Antibody Fv variants against a fungal ubiquitin-like protein

The starting design was an antibody Fv that sat with loops from both chains against a ubiquitin-like domain-containing protein from leotiomyceta. All structures and binding changes here were computed, not measured.

Target: MDQQPQDNQAATAPPPTEHLNIKVTDNNNEVFFKIKRTTQLKKLMEAFCSRQGKDISAVRFLFDGTRVRQDDTPDTLDMADGDTLEVHQEQIGG

Starting design: VH: QVQLVQSGAEVKKPGSSVKVSCKASGGTLTGYTIHWVRQAPGQGLEWIGRIRPKRDRTNYNQKFKGRATITADKSTSTAYMELSSLRSEDTAVYYCARQDNRGPGIFDYWGQGTLVTVSS VL: QIQLTQSPSSLSASVGDRVTITCSASSSVLYFYWYQQKPGKAPKAWIYYASYLVSGVPSRFSGSGSGTDYTLTISSLQPEDFATYYCQQQDPGLYTFGGGTKVEIK

Here is the predicted structure of the unmutated complex.
Amino acid sequence: MDQQPQDNQAATAPPPTEHLNIKVTDNNNEVFFKIKRTTQLKKLMEAFCSRQGKDISAVRFLFDGTRVRQDDTPDTLDMADGDTLEVHQEQIGG
Amino acid sequence: QVQLVQSGAEVKKPGSSVKVSCKASGGTLTGYTIHWVRQAPGQGLEWIGRIRPKRDRTNYNQKFKGRATITADKSTSTAYMELSSLRSEDTAVYYCARQDNRGPGIFDYWGQGTLVTVSS
Amino acid sequence: QIQLTQSPSSLSASVGDRVTITCSASSSVLYFYWYQQKPGKAPKAWIYYASYLVSGVPSRFSGSGSGTDYTLTISSLQPEDFATYYCQQQDPGLYTFGGGTKVEIK
């Protein structure tokens, strides 16, 4: 059991967080996910769709209006703690 | 270190527009969110909106949708806020403030403020 | 949409007094912050995540609370602490400040 970390320093700004909370909403439901900044959002998208009974191929996830790709991470999208992903029906046929 | 330097005070007539600049010296805008907050004389703080310059994405307080436009120029590390259709109740000090997207979300650096006075 | 109500709107206190400022949210919040503002100056980051002091903030300041009810406490008021304190919550896409609490010299 570590007694105490070597915590020190001239931190002039709050340190970065390892995890963030992401809200996922389809306008009817809100689900919060706590994930690491380096976790592929594929895992979050799959978990949301499974929980809601949705086919992942039938929906798209948007961050600030931009489609989220499955290999995106919170870091690659420059996401902040508490950010929202919106879930929309995929447009079929174009 | 990082300083947010805003453009100077402005006096405007009702119905006109104002555009306030906010330059981040000693740093970059990528990885950060720039917020705009105003304070009417003797009043509290009111959030106007934000921009994430990396992807040029904005979000606005509903009160200001249709009147406020927030933009950024990554090459000059400068954010802008334009407020149109000005009224006397828009008289306020306008601040830009920075949020580190990898941090705990507090607005850690603020510009010096820009007084905008709207009078006939 | 979450609304924040600060109490009191102003208070008068003497150096050395213990001061408590409250902030109540209309619904539960996860991300809660405090800022200090002196007249003619921009606000300063003061307390993040309800209870963590920003670097350089004196240890006489503390924050506490969860859910809807939050407090900022100054254990022994000093001359440089006379200022207005604002609470803030961040629900994704919404950024709300409280109305402020002005701490004045008695």
């Amino acid at each position: 059991m570590d007694q105490q970390p070597q915590d020190n320093q001239a931190a002039t700004a709050p340190p970065p967080t390892e995890h963030l909370n992401i809200k996922v909403t389809d306008n009817n439901n809100e689900v919060f996910f706590k994930i690491k900044r380096t976790t592929q959002l594929k895992k979050l998208m799959e978990a949301f769709c499974s929980r809601q009974g949705k086919d992942i191929s039938a929906v798209r996830f948007l961050f600030d209006g931009t489609r989220v790709r499955q290999d995106d991470t919170p870091d690659t999208l420059d996401m902040a703690d508490g950010d929202t992903l919106e879930v929309h029906q995929e447009q079929i046929g174009g | 270190q990082v300083q947010l330097v805003q453009s100077g005070a402005e006096v405007k007539k009702p119905g006109s527009s104002v555009k306030v600049s906010c330059k981040a010296s000693g740093g970059t805008l990528t990885g950060y969110t720039i917020h705009w907050v105003r304070q009417a004389p003797g009043q509290g703080l009111e959030w106007i909106g934000r921009i994430r310059p990396k992807r040029d994405r904005t979000n606005y307080n509903q009160k200001f949708k249709g009147r406020a436009t927030i933009t950024a120029d990554k090459s000059t590390s400068t954010a802008y806020m334009e407020l149109s259709s000005l009224r006397s109740e828009d008289t306020a000090v306008y601040y830009c403030a920075r949020q580190d997207n990898r941090g705990p979300g507090i607005f850690d650096y603020w510009g010096q403020g820009t007084l905008v006075t709207v009078s006939s | 949409q979450i609304q924040l109500t600060q109490s009191p709107s102003s208070l008068s206190a003497s150096v050395g007094d213990r001061v408590t400022i409250t902030c109540s949210a209309s619904s539960s919040v996860l991300y809660f912050y405090w800022y200090q503002q002196k007249p003619g100056k921009a606000p300063k980051a003061w307390i993040y995540y309800a209870s963590y002091l920003v670097s350089g903030v004196p240890s006489r300041f503390s924050g506490s609370g969860s859910g809807t009810d939050y407090t900022l406490t100054i254990s022994s008021l000093q001359p440089e602490d006379f200022a207005t304190y604002y609470c803030q919550q961040q629900d994704p896409g919404l950024y709300t400040f409280g109305g402020g609490t002005k701490v004045e010299i008695k």

Binder residues are prefixed H: (heavy) or L: (light), and target residues have no prefix. Numbering is sequential along each chain rather than by an antibody scheme.

In CDR-H2, H:Arg50 and H:Arg52 formed salt bridges with Asp64 and Asp83 respectively, while neighbouring residues reached Thr66 and Thr76 through Asp78. CDR-H3 met Arg37, Asp75 and Asp78. The light chain covered Pro14, the strand residues Asn21, Lys23 and Phe32, and the loop from Asp81 to Asp83. Each mutant was built on, and compared with, the best design so far, called the parent.

Mutant 1. The changes were H:Arg52 to Asn and H:Arg55 to Trp, in CDR-H2. H:Arg52 had paired with Asp83, while H:Arg55 had hydrogen-bonded to the Thr76 backbone and rested on Leu77. Introduced into the parent, the pair produced a predicted loss in binding. No reliable pose emerged. Removing the charge opposite Asp83 was a plausible cause, though the two effects could not be separated.

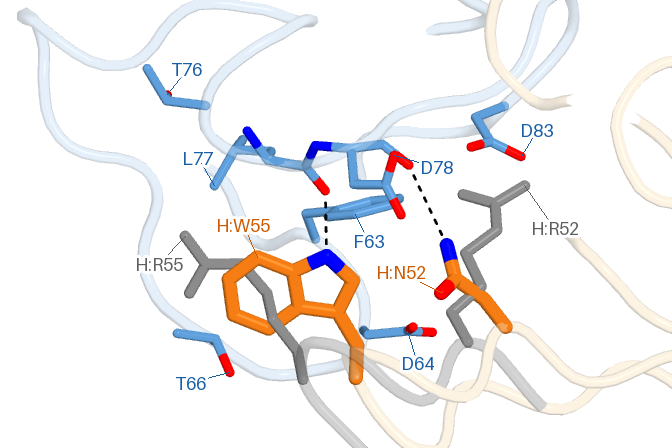
H:Arg52 to Asn and H:Arg55 to Trp near Thr76, Leu77 and Asp83, with old side chains gray, new ones orange and target residues blue. Throughout, dashed lines are the polar contacts of just the one model drawn; the text goes by what most predictions agree on, which may be fewer bonds.

Mutant 2. H:Gly31 to Leu in CDR-H1 came with H:Tyr109 to Phe in CDR-H3. The glycine had grazed Asp78, and the tyrosine had no consistent target contact. The computed call was worse. The Fv could not be placed with confidence, so contacts offered no explanation.

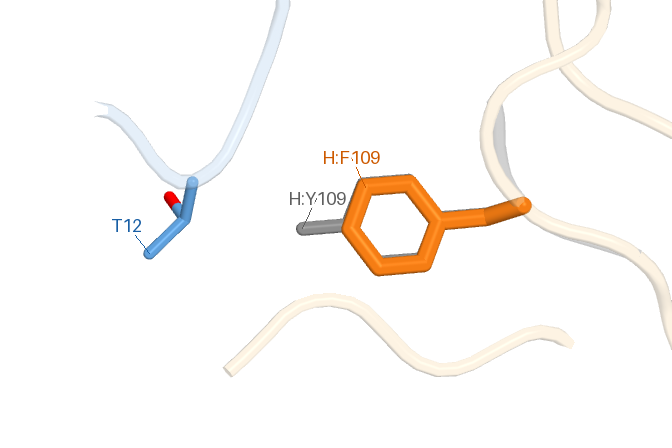
H:Tyr109 to Phe with Thr12, the mutant overlaid on the parent's pose.

Mutant 3. CDR-H3 received H:Asn101 to Ile and H:Arg102 to Phe. The asparagine had hydrogen-bonded to Asp78 and, through its backbone, to Arg37; the arginine had lain against Arg37 and paired with Asp75. Predicted affinity went down. The bound arrangement was uncertain, but neither hydrophobic side chain could replace the polar bonds to the aspartates, which may explain the loss.

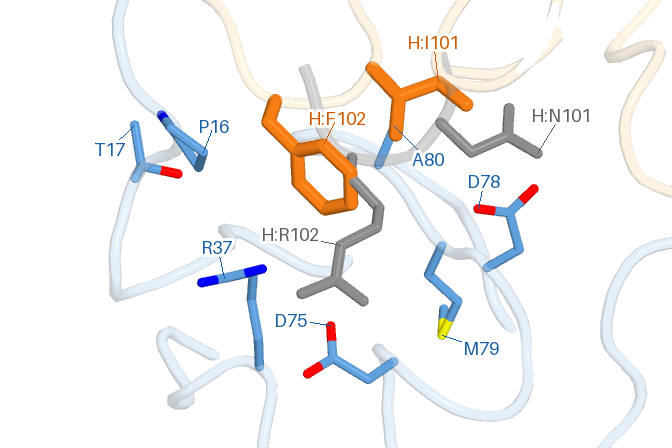
H:Asn101 to Ile and H:Arg102 to Phe near Arg37, Asp75 and Asp78.

Mutant 4. L:Leu30 to Phe in CDR-L1 came with L:Pro92 to Ser in CDR-L3. The leucine had touched Phe32, and the proline Gly82 and Asp83. The pair greatly strengthened predicted binding, and this mutant became the parent. In a shifted pose, L:Ser92 hydrogen-bonded to Lys23 and L:Tyr48 to the Ala13 backbone, while L:Phe30 found no steady partner. A hydroxyl suits a lysine's charged tip and may have helped, but neither change was tested alone.

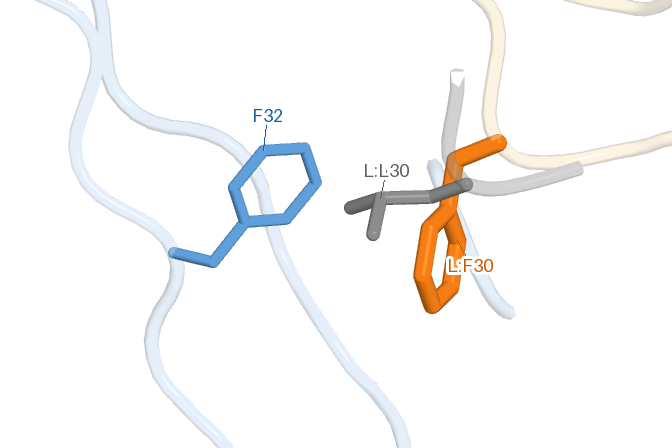
L:Leu30 to Phe beside Phe32.

Mutant 5. H:Gly31 to Pro replaced the glycine at the edge of Asp78. With this change applied, modelled binding was reduced. Proline still only brushed Asp78, while the pose moved and H:Arg57 settled against Thr66. The loop may have needed glycine's flexibility or small size.

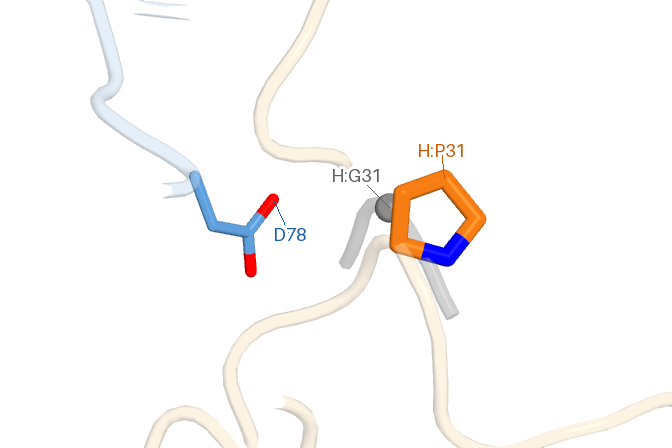
H:Gly31 to Pro beside Asp78.

Mutant 6. H:Gly31 to Phe, again beside Asp78, came with L:Asp91 to Glu, at the CDR-L3 salt bridge to Lys23. Predicted binding went down sharply. The bridge survived, and phenylalanine hardly engaged Asp78. As the pose shifted, H:Arg102 gained a backbone-to-backbone hydrogen bond with Thr17 and L:Tyr48 lost its bond to Ala13. Either larger side chain might have disturbed the fit.

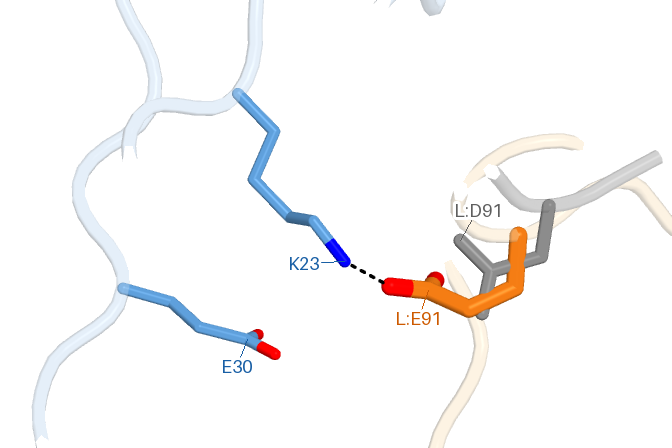
L:Asp91 to Glu near Lys23 and Glu30.

Mutant 7. L:Gln90 to Leu altered a CDR-L3 residue in faint contact with Asp81 and Gly82. Introduced into the parent, it produced a loss in computed binding. Leucine kept that faint contact, but the Fv moved, bringing H:Arg57 against Thr66 and breaking the L:Tyr48 bond to Ala13. An amide probably suited this polar loop better than a hydrocarbon did.

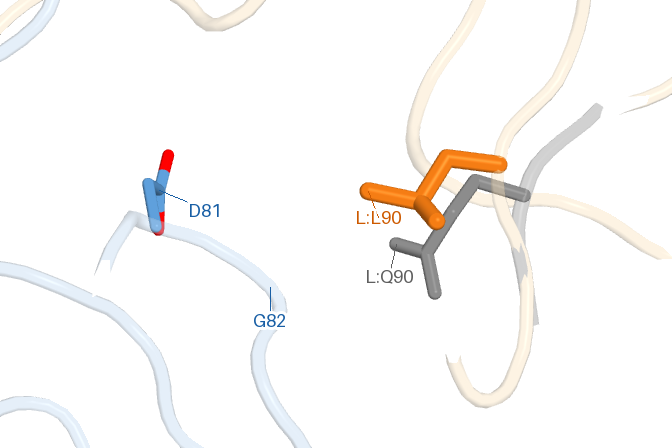
L:Gln90 to Leu near Asp81 and Gly82.

Mutant 8. H:Arg55 to Trp came with L:Tyr52 to His in CDR-L2. The arginine had rested on Leu77, and the tyrosine had skimmed Thr12. The predicted call was worse. Tryptophan lay against Leu77 and hydrogen-bonded to its backbone, while histidine made no lasting contact. The altered pose added CDR-H3 contacts with Pro14, Thr17 and Arg37 but cost the L:Tyr48 bond to Ala13. These contacts did not readily explain the loss.

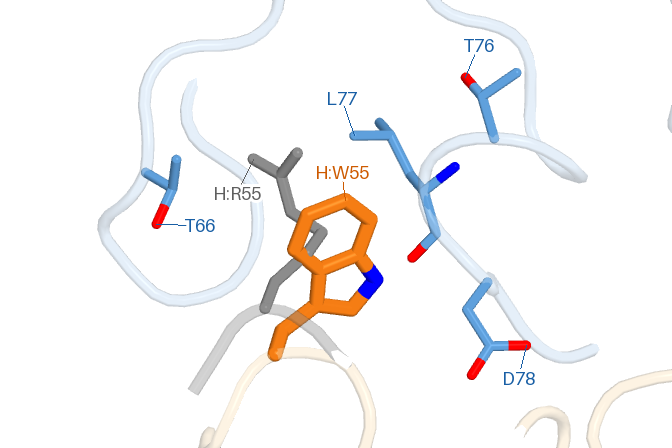
H:Arg55 to Trp near Thr66, Thr76, Leu77 and Asp78.

Mutant 9. L:Tyr31 to Glu removed a CDR-L1 side chain that had hydrogen-bonded to Asp81 and covered Asp81 and Gly82. Predicted affinity fell. Glutamate put its negative charge close to Asp81, making repulsion a likely cause. The pose also changed, with L:Tyr49 leaning on Asp81 and L:Tyr48 losing its Ala13 bond.

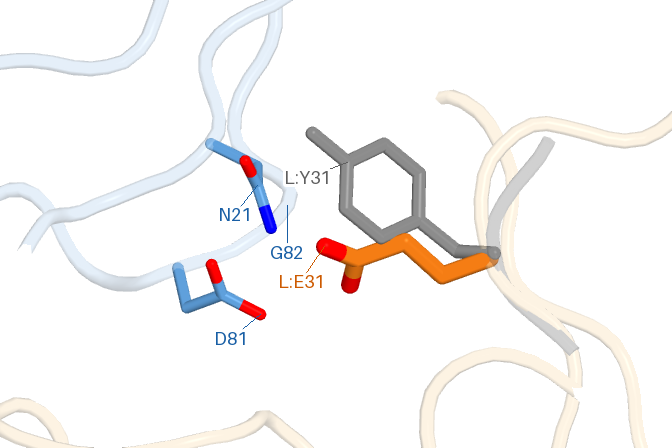
L:Tyr31 to Glu near Asn21, Asp81 and Gly82, the parent overlaid on the new pose.

Mutant 10. H:Tyr109 to Arg was combined with L:Asp91 to Glu. The tyrosine had no regular partner, and the aspartate had paired with Lys23. Together they weakened predicted binding. H:Arg109 also stayed unengaged, and a pose shift removed the L:Tyr48 bond to Ala13. The longer glutamate kept the Lys23 bridge but approached Glu30, which may have repelled it.

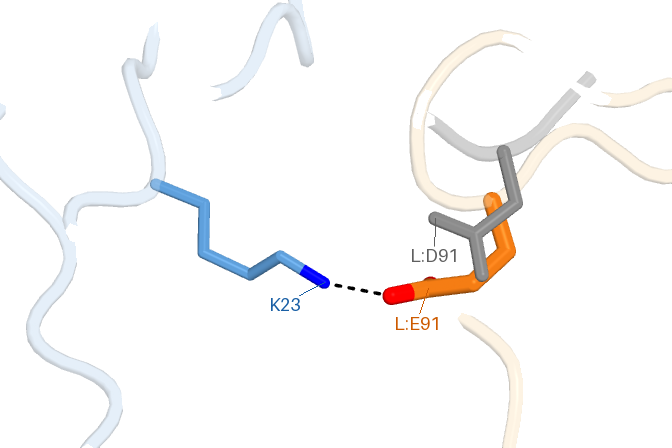
L:Asp91 to Glu beside Lys23.

Mutant 11. H:Arg55 to Lys and L:Asp91 to Glu replaced partners of Leu77 and Lys23 respectively. With both applied, expected binding was reduced. Lysine exchanged the Leu77 contact for a hydrogen bond to the Thr76 backbone, and glutamate again bridged to Lys23 while nearing Glu30. Lost packing or repulsion could have been responsible, even though both changes conserved charge.

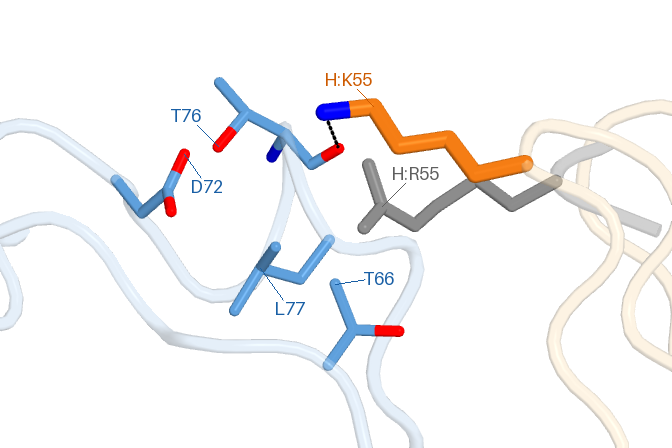
H:Arg55 to Lys near Thr66, Asp72, Thr76 and Leu77.

Mutant 12. H:Arg52 to Trp came with the framework change L:Tyr48 to Phe. The arginine had bonded to Asp83 and the Asp78 backbone. The tyrosine had lain against Ala13 and Pro14, hydrogen-bonding to the backbone of Thr12 and Ala13. Computed binding dropped steeply. No dependable pose was found; losing the arginine's charge, the tyrosine's hydroxyl or both probably mattered.

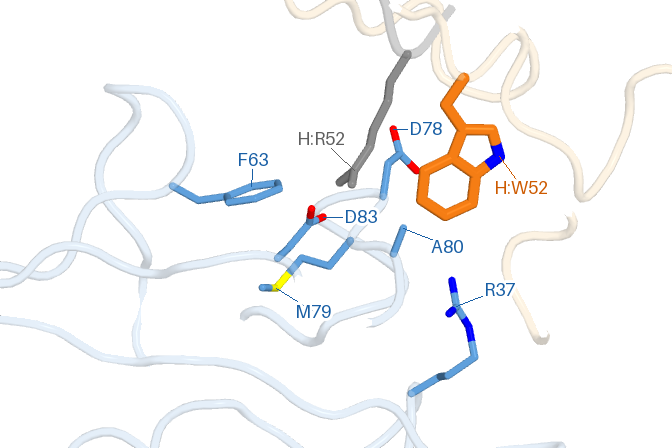
H:Arg52 to Trp near Phe63, Asp78 and Asp83.

Mutant 13. L:Tyr31 to Leu and L:Asp91 to Asn replaced the ring over Asp81 and Gly82 and the acid paired with Lys23. Introduced into the parent, they produced no net change in predicted binding, and the parent was kept. Leucine nestled against Asn21 and Asp81, and asparagine hydrogen-bonded to Lys23. The shifted pose lost the L:Tyr48 bond to Ala13 but added contacts from L:Tyr49 to Asn21 and Asp81, and from L:Gln90 to Gly82. Gains and losses apparently balanced.

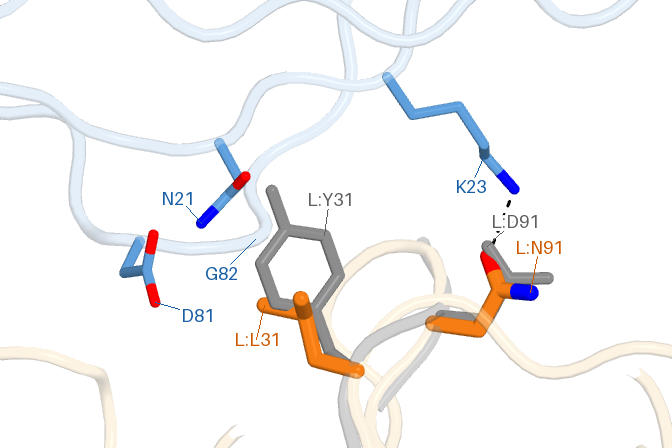
L:Tyr31 to Leu and L:Asp91 to Asn near Asn21, Lys23, Asp81 and Gly82, the parent overlaid on the new pose.

Mutant 14. The changes were H:Arg57 to Ile and H:Arg102 to Pro. H:Arg57, in CDR-H2, had touched Asp64 and hydrogen-bonded to Thr66; in this parent, H:Arg102 only grazed Thr17, Arg37 and Asp75. The computed call was far worse. The complex could not be modelled reliably. Proline may have distorted CDR-H3, and isoleucine offered no polar group to Asp64 or Thr66.

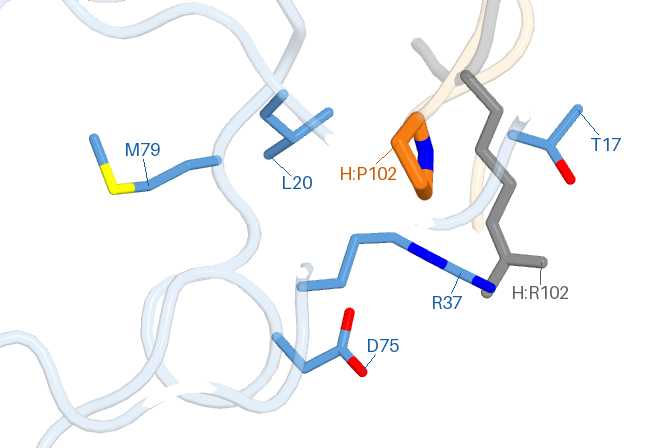
H:Arg102 to Pro near Thr17, Arg37 and Asp75.

Mutant 15. H:Arg57 to Thr and H:Arg102 to Tyr replaced the same arginines, one at Asp64 and Thr66, the other loosely near Arg37. Predicted affinity went up, and this mutant became the parent. Threonine made only light contact with Asp64, while tyrosine lay against Arg37. An aromatic ring plausibly suited Arg37 better than another positive charge did. Neither change was isolated, however, and phenylalanine here had been part of a losing pair in mutant 3.

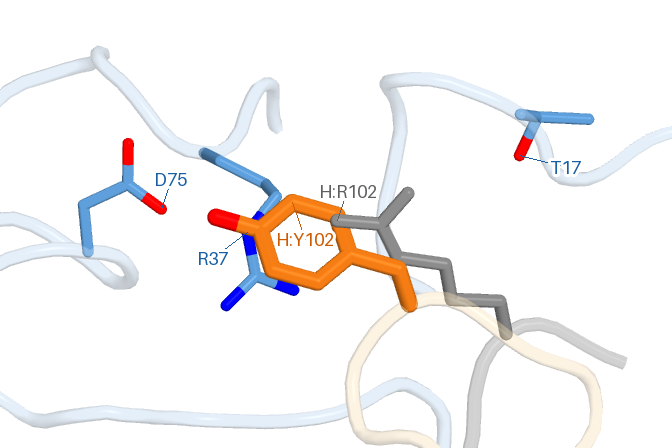
H:Arg102 to Tyr near Thr17, Arg37 and Asp75.

Mutant 16. H:Arg55 to Ile removed a side chain that had hydrogen-bonded to the Thr76 backbone and run along Leu77 and Asp78. The change strengthened modelled binding and was carried forward. Isoleucine fitted against Phe63 and Leu77. The pose adjusted, adding a salt bridge from H:Arg50 to Asp83 and hydrogen bonds from the H:Gly31 backbone to Asp78 and from H:Lys54 to the Asp75 backbone. A compact hydrophobic residue probably matched this nonpolar patch, whereas bulky tryptophan and charged lysine had appeared only in losing pairs.

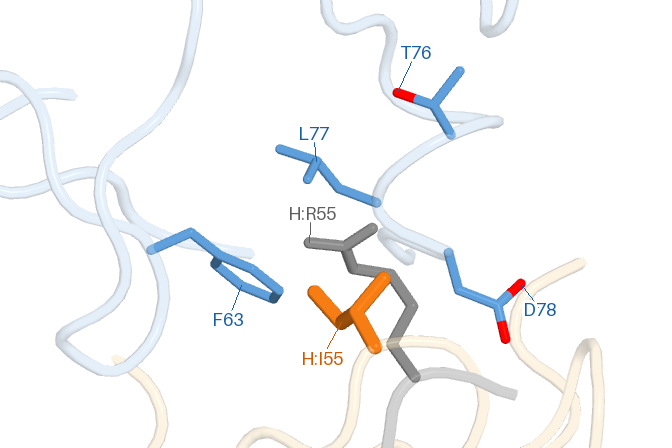
H:Arg55 to Ile near Phe63, Thr76, Leu77 and Asp78.

Mutant 17. H:Thr30 to Phe altered a CDR-H1 residue that had scarcely reached Asp78. Predicted binding stayed about level, and the parent was retained. Phenylalanine made equally little contact, suggesting that this position lay at the rim of the interface.

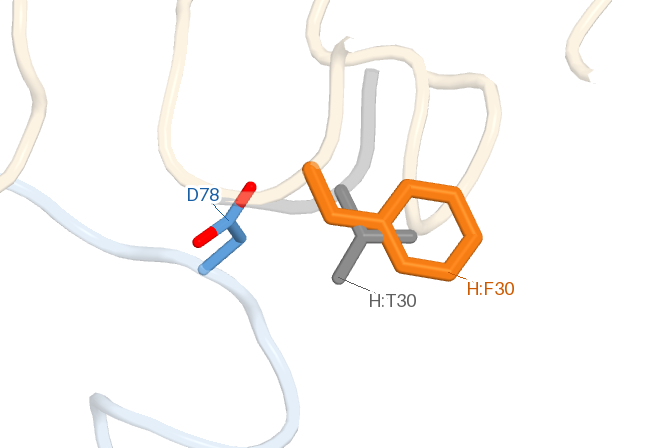
H:Thr30 to Phe beside Asp78.

The best design was mutant 16, predicted to bind far better than the start, with a confidently modelled interface. It carried L:Leu30 to Phe, L:Pro92 to Ser, H:Arg57 to Thr, H:Arg102 to Tyr and H:Arg55 to Ile.

Final design: VH: QVQLVQSGAEVKKPGSSVKVSCKASGGTLTGYTIHWVRQAPGQGLEWIGRIRPKIDTTNYNQKFKGRATITADKSTSTAYMELSSLRSEDTAVYYCARQDNYGPGIFDYWGQGTLVTVSS VL: QIQLTQSPSSLSASVGDRVTITCSASSSVFYFYWYQQKPGKAPKAWIYYASYLVSGVPSRFSGSGSGTDYTLTISSLQPEDFATYYCQQQDSGLYTFGGGTKVEIK

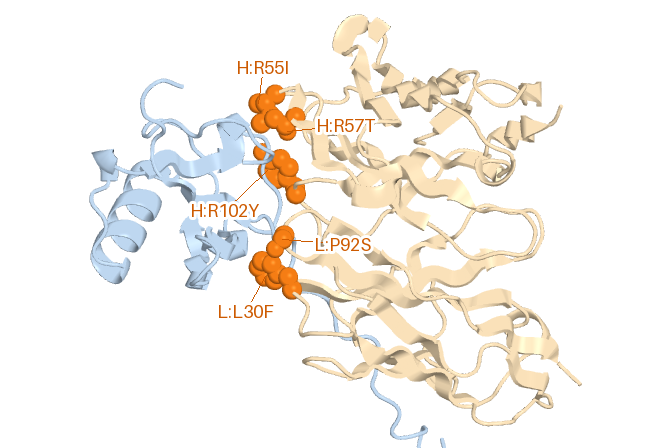
The final complex, with the target pale blue, the binder pale orange and side chains that differ from the start as orange spheres.

On the heavy chain, the predictions favored positive charges and hydrogen-bond donors opposite the target's aspartates. In the final model, H:Arg50 paired with Asp64 and Asp83, H:Arg52 paired with Asp83, H:Asn101 bonded to Asp78, and H:Thr57 bonded to Asp64. Arginine was not preferred everywhere, though. The clearest single gain came from compact, hydrophobic H:Ile55 against Phe63 and Leu77, and the best design used H:Tyr102 to cover Arg37 while hydrogen-bonding to Asp75.

On the light chain, they favored short polar partners for Lys23, supplied by L:Asp91 and L:Ser92, and uncharged residues around Asp81 and Gly82, supplied by L:Tyr31, L:Tyr49 and L:Gln90. Aromatic L:Phe30 ended up against Asn21, Lys23, Phe32 and Gly82.

Single changes argued against an acid in place of L:Tyr31, leucine in place of L:Gln90 and proline in place of H:Gly31. Less certainly, because the changes came in pairs, the predictions disfavored bulky replacements for H:Gly31, removing H:Arg52 or H:Asn101, putting proline at H:102, and lengthening L:Asp91 to glutamate near Glu30.